# Redesigning a minibinder against a DUF3783 protein

The target is a DUF3783 domain-containing protein from Eubacteriales.

Target sequence (possibly a single domain): MREMVLYYNTVQNPNVAKLKGVLVRMGVRIKNITPEQVTQTVGYLAGIEGYPESEIPEVLPVIEEEMLVMRGFTSRRMDELLMNLRKAGVPKIALKAVVTESNCGWSFYHLYEEIREEHKKMSL

Starting binder: QFDFDSDDDEFLAQMFIALLYYYFENPKDKEAFKKERKEFAKILKENDLNPELFEADDDDDEDIDKFIELLIEFVKTYDGDDDFFKQLKKEIQ

A model of the two together, with the target as the first chain:
């Protein structure tokens, strides 16, 4: 299974370029998720067979935070990615997740809500 | 052919951008640039991709300048995030 990152970002800056540079130097593929794609399933966005494109609703929910969703990583490779991002001076990304069998059928927006709630609980 | 619909084309595009960014961080050190370009060619080989665009026959300063102009032209045509590319274009100018 090919290592891949679903990356959502609303702000472009040099840190984004550094992040993407780390990913490609590690051989990791990048799927740039757009605001128009947030209602698509995680499985569709990751290119997983069996997850067809969903119809786009008239009103799209909005994600205003950076997200990094990893597919096909071992625990060792995840640790290496996070270490390399730190070494490159990329600020910590608060909303991170791993693609799983249980979340593949979720919309990307649903995944965002779950991660955001989890992160919010840990900050309290 | 760069049809940015495939994961491999996006990967290659981001390698071009990363290499151009590396160049602007170290614009006077063309030996460091050649070394980094060779590392990118190695990464492409390790990922079963064609390294040809990152391999050069003769690496004198004029050849490197021509390659950088190719990278600049690619970035000018790449349909990515506007603000980042606007800033990068200003630094290239």
């Amino acid at each position: 299974m090919r290592e891949m990152v679903l990356y959502y970002n609303t702000v472009q800056n040099p840190n984004v370029a550094k992040l993407k540079g780390v990913l490609v130097r590690m051989g990791v593929r990048i799927k740039n998720i757009t605001p128009e794609q947030v209602t698509q399933t995680v499985g569709y966005l990751a290119g997983i067979e069996g997850y067809p494109e969903s119809e786009i609703p008239e009103v799209l929910p909005v994600i205003e935070e950076e997200m990094l969703v990893m597919r096909g990583f071992t625990s060792r490779r995840m640790d290496e990615l996070l270490m390399n991002l730190r070494k490159a001076g990329v600020p910590k990304i608060a909303l991170k997740a791993v693609v799983t069998e249980s979340n593949c059928g979720w919309s990307f927006y649903h995944l965002y809500e779950e991660i955001r709630e989890e992160h919010k609980k840990m900050s309290l | 052919q760069f049809d940015f619909d495939s994961d491999d084309d996006e990967f290659l595009a981001q390698m071009f951008i990363a290499l151009l960014y590396y160049y602007f961080e170290n614009p006077k050190d063309k030996e460091a640039f050649k070394k980094e370009r060779k590392e990118f060619a190695k990464i492409l080989k390790e990922n079963d991709l064609n390294p040809e665009l990152f391999e050069a026959d003769d690496d004198d300063d004029e050849d490197i300048d021509k390659f950088i102009e190719l990278l600049i032209e690619f970035v000018k045509t790449y349909d990515g995030d506007d603000d980042f590319f606007k800033q990068l274009k200003k630094e290239i100018q």

None of these binders was made or tested, so every structure and binding effect is a prediction.

## 1. Positions 36 and 84

Q: Binder E36 forms a salt bridge with target R25, and binder F84 rests against target Q12 and A17. What happens with E to S at position 36 and F to S at position 84?

A: The modelled interaction gets weaker, and the starting design remains the current lead. S36 only grazes target R25, although binder E39 picks up a salt bridge to it, and S84 has no lasting contact. Serine is probably too short for either job, but the effects cannot be separated.

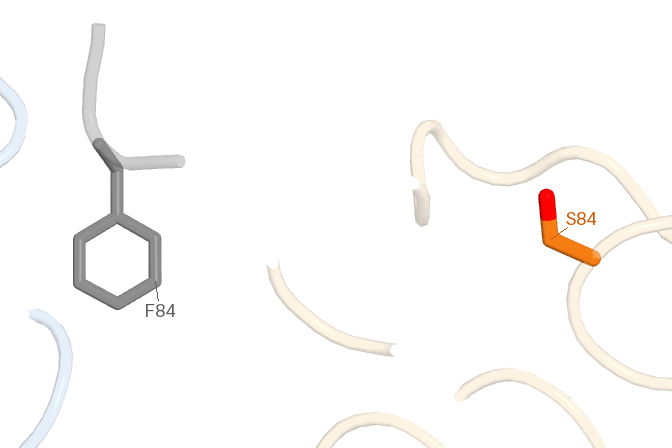
F to S at position 84, with the old binder laid onto the new pose; close-ups show old side chains in gray, new ones in orange and target residues in blue, though none is near enough here. Throughout, dashed lines are the polar contacts of just the one model drawn; some don't hold up in repeat predictions, and the text doesn't count them.

## 2. Positions 21 and 43

Q: Binder Y21, in helix 1, touches target A17, while binder I43, in helix 2, leans on target R25. How does a variant with Y to P at position 21 and I to N at position 43 fare?

A: It is a far poorer predicted binder, and it docks differently. P21 merely brushes target R25, while N43 contacts target V24 and hydrogen-bonds to its backbone. Proline lacks the backbone hydrogen a helix relies on, so it may distort helix 1.

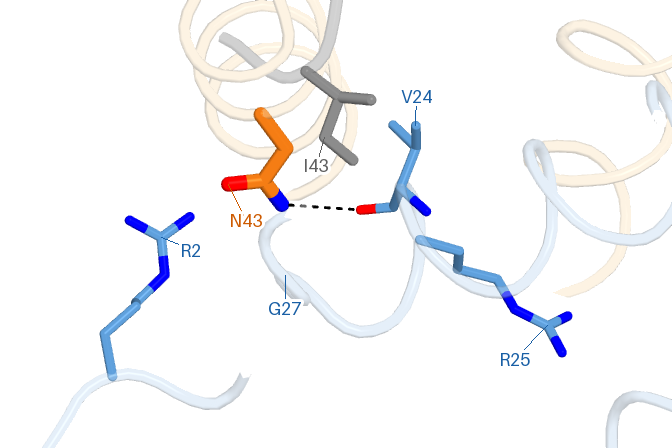
I to N at position 43 near target R2, V24, R25 and G27, with the old binder laid onto the new pose.

## 3. Positions 8 and 10

Q: Binder D8 forms salt bridges with target R2 and R29, and binder E10 hydrogen-bonds to target N32. What follows from D to Q at position 8 and E to M at position 10?

A: Predicted affinity is much lower. Q8 hardly reaches target R2, M10 holds no contact, and binder F11 and Q14 lose some packing. Removing negative charge beside the target's arginines is a likely cause.

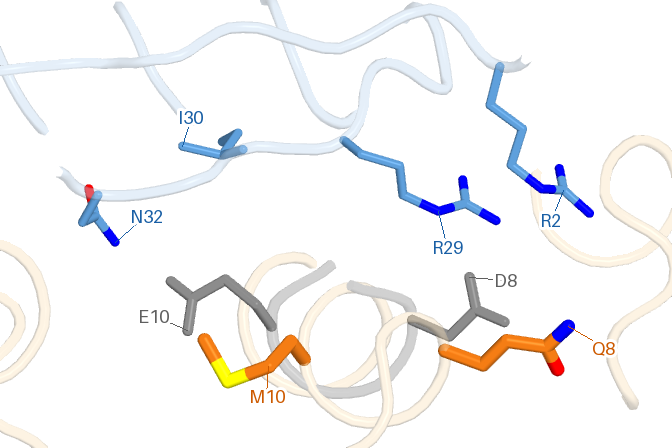
D to Q at position 8 and E to M at position 10, with target R2, R29, I30 and N32.

## 4. Positions 14 and 15

Q: In helix 1, binder Q14 lies against target K20 and I30, and binder M15 against target V24. What comes of Q to F at position 14 and M to V at position 15?

A: Predicted affinity is about the same, so the current lead stays. F14 meets target V24 and I30, and V15 still reaches V24. Binder D82 gains a salt bridge to target K20 while binder E10 loses its hydrogen bond, so gains and losses may cancel.

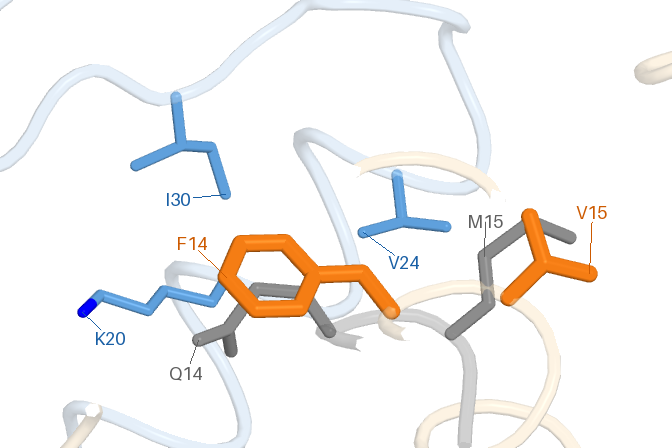
Q to F at position 14 and M to V at position 15, with target K20, V24 and I30.

## 5. Positions 18 and 22

Q: Further along helix 1, binder A18 only skims target G21, V24 and R25, and binder Y22 just reaches R25. What is the effect of A to V at position 18 and Y to E at position 22?

A: The modelled interaction gets stronger, and this variant becomes the current lead. V18 nestles against target K20, G21 and V24, and E22 forms a salt bridge with target R25. Binder D82 also pairs with target K20. Valine plausibly fills the hollow that glycine leaves on the target helix, while glutamate complements the arginine. Either replacement, or both, could account for the gain.

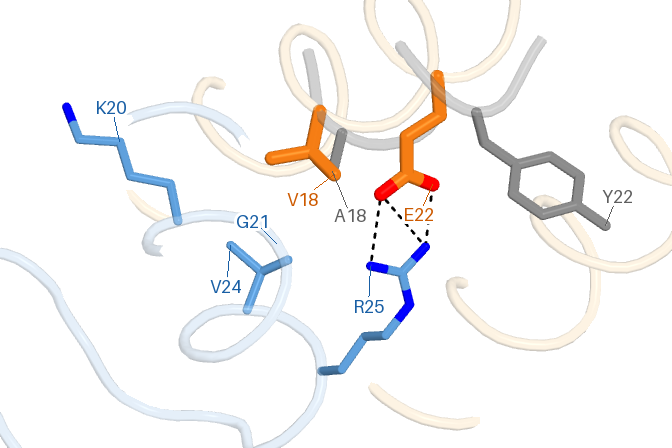
A to V at position 18 and Y to E at position 22, with target K20, G21, V24 and R25.

## 6. Positions 8 and 14

Q: Binder D8 still pairs with target R2 and R29, and binder Q14 touches target I30. What do D to L at position 8 and Q to W at position 14 do?

A: The variant is expected to be a much weaker binder. L8 loses the salt bridges. W14 spreads over target V16, K20 and I30, but binder V18 loses its hold on target K20 and V24. The missing charge probably matters, and the bulky tryptophan may also displace its neighbor.

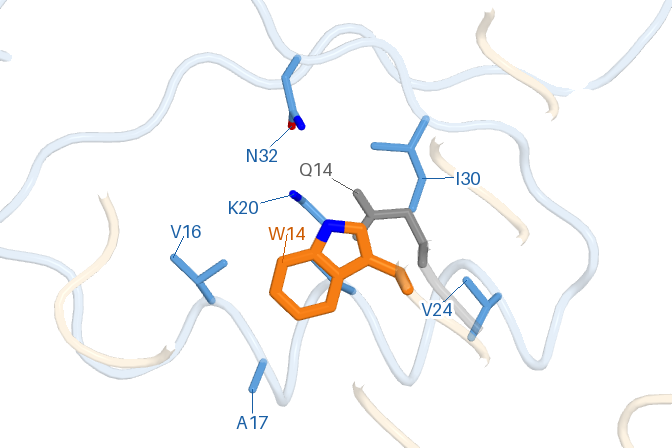
Q to W at position 14, with target V16, A17, K20, V24, I30 and N32.

## 7. Positions 40 and 84

Q: Binder F40 lies along target R25, and binder F84, in helix 4, now covers target V16, A17 and K20. How does the design respond to F to L at position 40 and F to M at position 84?

A: The modelled interaction gets far weaker. L40 makes no stable contact, and M84 keeps target A17 and K20 but loses V16. Both replacements are hydrophobic, which suggests that ring shape and reach matter at one or both sites.

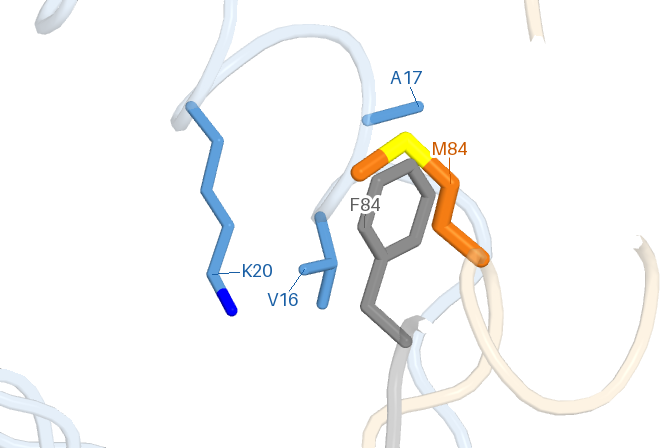
F to M at position 84, with target V16, A17 and K20.

## 8. Positions 85 and 88

Q: Binder F85 and L88 sit in helix 4, neither in regular contact with the target. What results from F to L at position 85 and L to V at position 88?

A: This variant is a better predicted binder and becomes the current lead, retaining V18 and E22. L85 and V88 also stay clear of the target, so their contacts do not explain the gain. Binder D82 now rests on target N32, perhaps because the smaller side chains let the helix and adjoining loop settle differently.

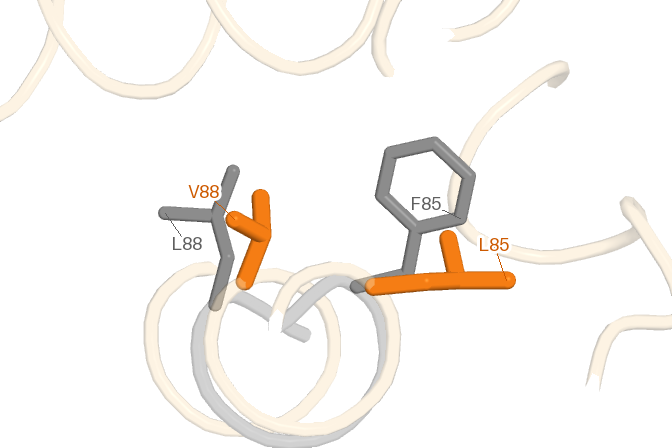
F to L at position 85 and L to V at position 88, with no target residue near enough to draw.

## 9. Positions 18 and 82

Q: Binder V18 sits against target K20, G21 and V24, while binder D82 pairs with K20 and touches target N32. What about V to K at position 18 and D to S at position 82?

A: Predicted affinity is far lower. No reliable pose emerges, so the new contacts are unknown. A long, positive lysine probably fits badly in a snug site beside target K20, and serine removes the charge that paired with K20.

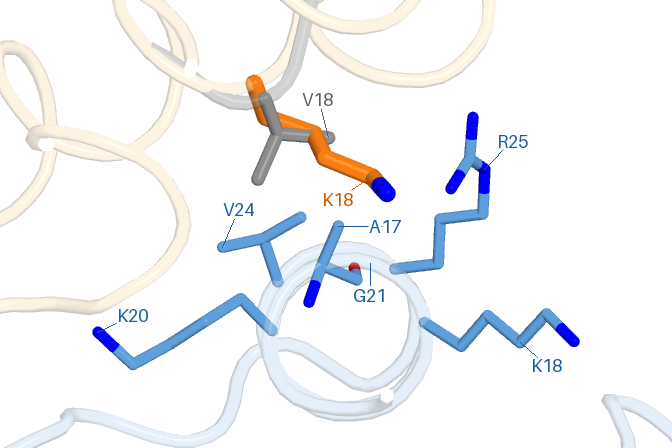
V to K at position 18 near target K20, G21, V24 and R25, with the variant laid onto the earlier design's pose.

## 10. Positions 4 and 84

Q: Binder F4 has no persistent target contact, whereas binder F84 covers target V16, A17 and K20. Where do F to L at position 4 and F to E at position 84 take the design?

A: The result is a much poorer predicted binder. L4 stays off the target, and E84 touches target V16 and A17, hydrogen-bonding to the A17 backbone. Binder Q14 loses the hydrogen bond to target K20 that it makes in the current lead, and binder V18 slips off target K20 and G21. A charged group may be a poor substitute for a ring on this largely nonpolar patch.

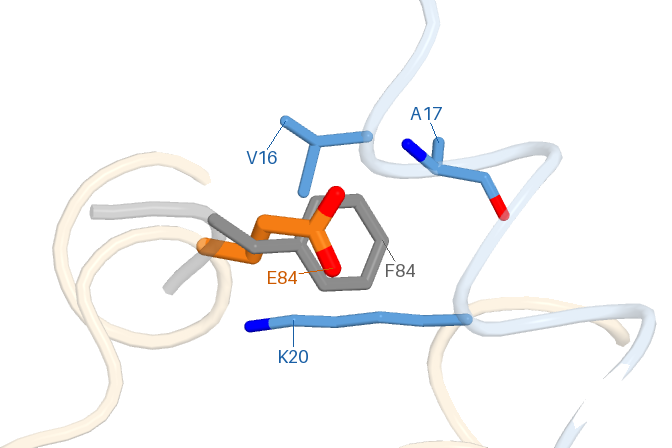
F to E at position 84, with target V16, A17 and K20.

## 11. Positions 43 and 84

Q: Binder I43 leans on target R25, and binder F84 on target V16, A17 and K20. What if I to V at position 43 accompanies F to E at position 84?

A: Predicted affinity is lower than the current lead's. V43 keeps its contact with target R25. E84 touches target A17 and forms a salt bridge with K20 but leaves V16, and binder Q14 again loses its hydrogen bond. The new charge pair apparently does not repay the lost ring, though neither variant isolates E84.

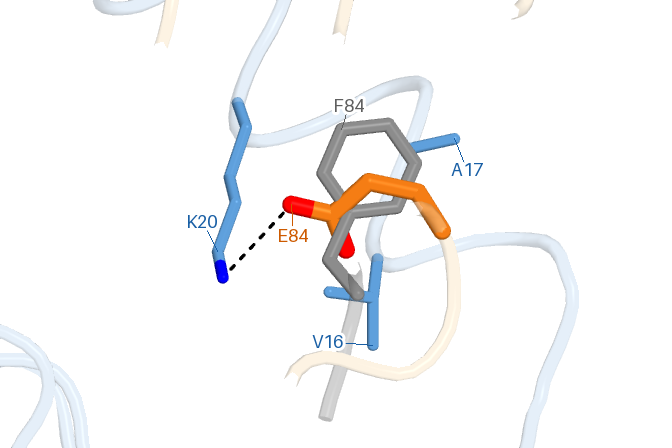
F to E at position 84 in this variant, beside target V16, A17 and K20.

## 12. Positions 7 and 18

Q: Binder D7 touches target R29 and pairs with K31, and binder V18 fits against target K20, G21 and V24. How do D to E at position 7 and V to L at position 18 compare?

A: The modelled interaction is essentially unchanged, and the current lead is kept. E7 forms salt bridges with target R2 and R71 and touches M4 and R29. L18 shifts to target A17, while binder E22 and F40 lose their grip on target R25. The longer acid's new partners may offset those losses.

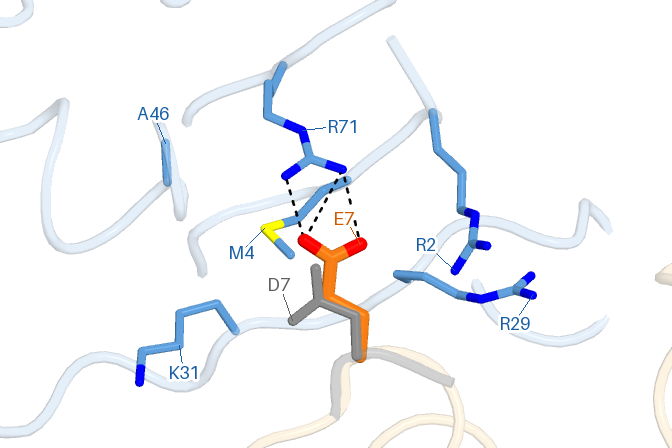
D to E at position 7, with target R2, M4, R29, K31 and R71.

## 13. Positions 11 and 47

Q: Binder F11 spans target V24, G27, V28 and R29, and binder N47 hydrogen-bonds to R29. What happens after F to I at position 11 and N to Q at position 47?

A: This design is expected to be a weaker binder. Q47 preserves the hydrogen bond, but I11 reaches only target G27, and binder Q14 loses its bond to target K20. Loss of the broad ring is the likelier cause.

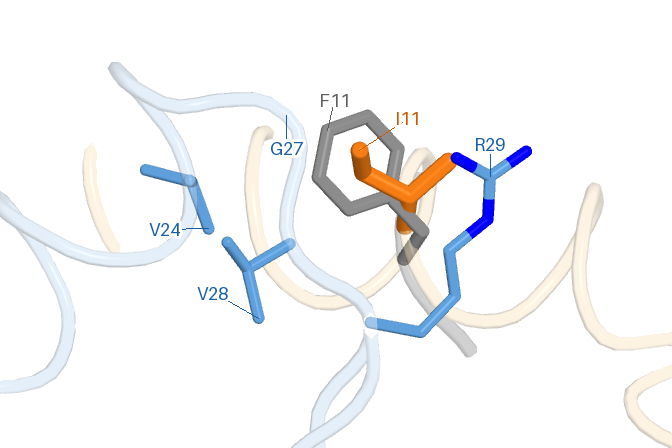
F to I at position 11, with target V24, G27, V28 and R29.

## 14. Positions 36 and 82

Q: Binder E36 pairs with target R25, and binder D82 pairs with target K20 while touching N32. What do E to D at position 36 and D to L at position 82 bring?

A: The modelled interaction gets weaker. D36 keeps its salt bridge, whereas L82 loses touch with the target. New salt bridges, from binder E39 to target R25 and binder D81 to target K20, do not rescue the variant. The contacts point toward position 82 as the main cost.

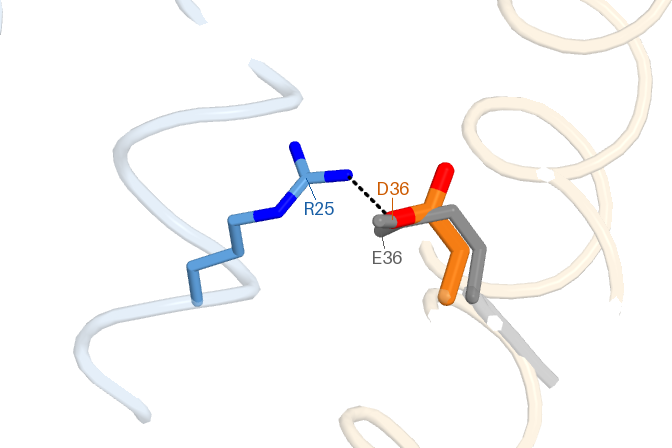
E to D at position 36, with target R25.

## 15. Positions 44 and 83

Q: Binder L44 makes no sustained target contact, and binder D83 only brushes target N9 and T10. What is the result of L to A at position 44 and D to S at position 83?

A: Predicted affinity holds roughly level, and the current lead stands. A44 stays off the target, and S83 skims target N9, V11 and Q12. Neither position seems to contribute much.

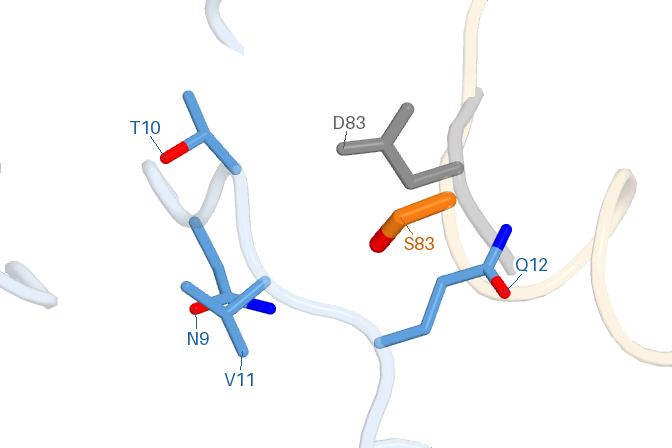
D to S at position 83, with target N9, T10, V11 and Q12.

## 16. Positions 8 and 82

Q: Binder D8 forms salt bridges with target R2 and R29, as binder D82 does with target K20. How do D to Q at position 8 and D to S at position 82 play out?

A: The variant is a poorer predicted binder. Q8 has no dependable contact, and S82 only grazes target K20 and N32. Binder E10 gains a salt bridge to target K31, but that seems too little to replace the lost charge pairs.

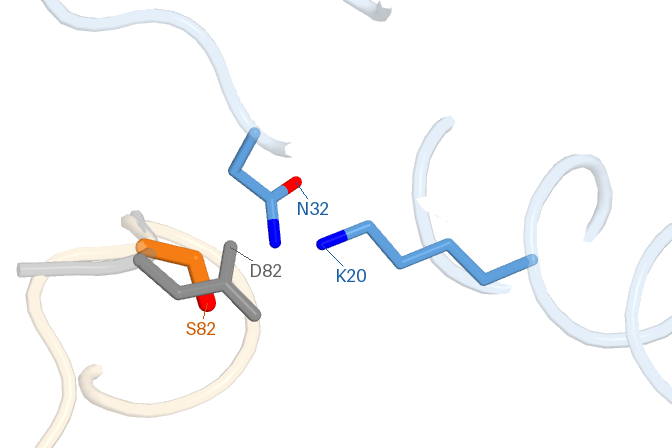
D to S at position 82, with target K20 and N32.

## What this target wants

The best design is variant 8, which is expected to be a far stronger binder than the start. It carries A to V at position 18, Y to E at position 22, F to L at position 85 and L to V at position 88.

Final binder: QFDFDSDDDEFLAQMFIVLLYEYFENPKDKEAFKKERKEFAKILKENDLNPELFEADDDDDEDIDKFIELLIEFVKTYDGDDDFLKQVKKEIQ

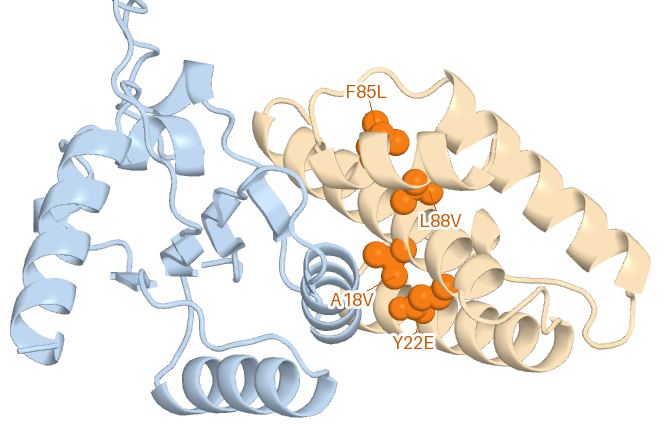
The final complex, with the target in pale blue, the binder in pale orange and side chains that differ from the start as orange spheres.

The predictions favor nonpolar cover for the target helix running through V16, A17, G21 and V24. The binder supplies phenylalanines at positions 11 and 84 and a compact valine at 18, supported by M15 and Y21, while its Q14 hydrogen-bonds to target K20. Away from the interface, the smaller L85 and V88 are favored as a pair.

Around that core, the predictions favor acids facing the target's positive residues: binder D7 with target K31, D8 with R2 and R29, E22 and E36 with R25, and D82 with K20. Binder F40 and I43 also lie against target R25, and binder N47 hydrogen-bonds to target R29.

The predictions argue against neutralizing binder positions 8 or 82, removing the rings at 11, 40 or 84, and placing lysine at 18 or proline at 21. Because the replacements all come in pairs, each preference for a single position remains an inference.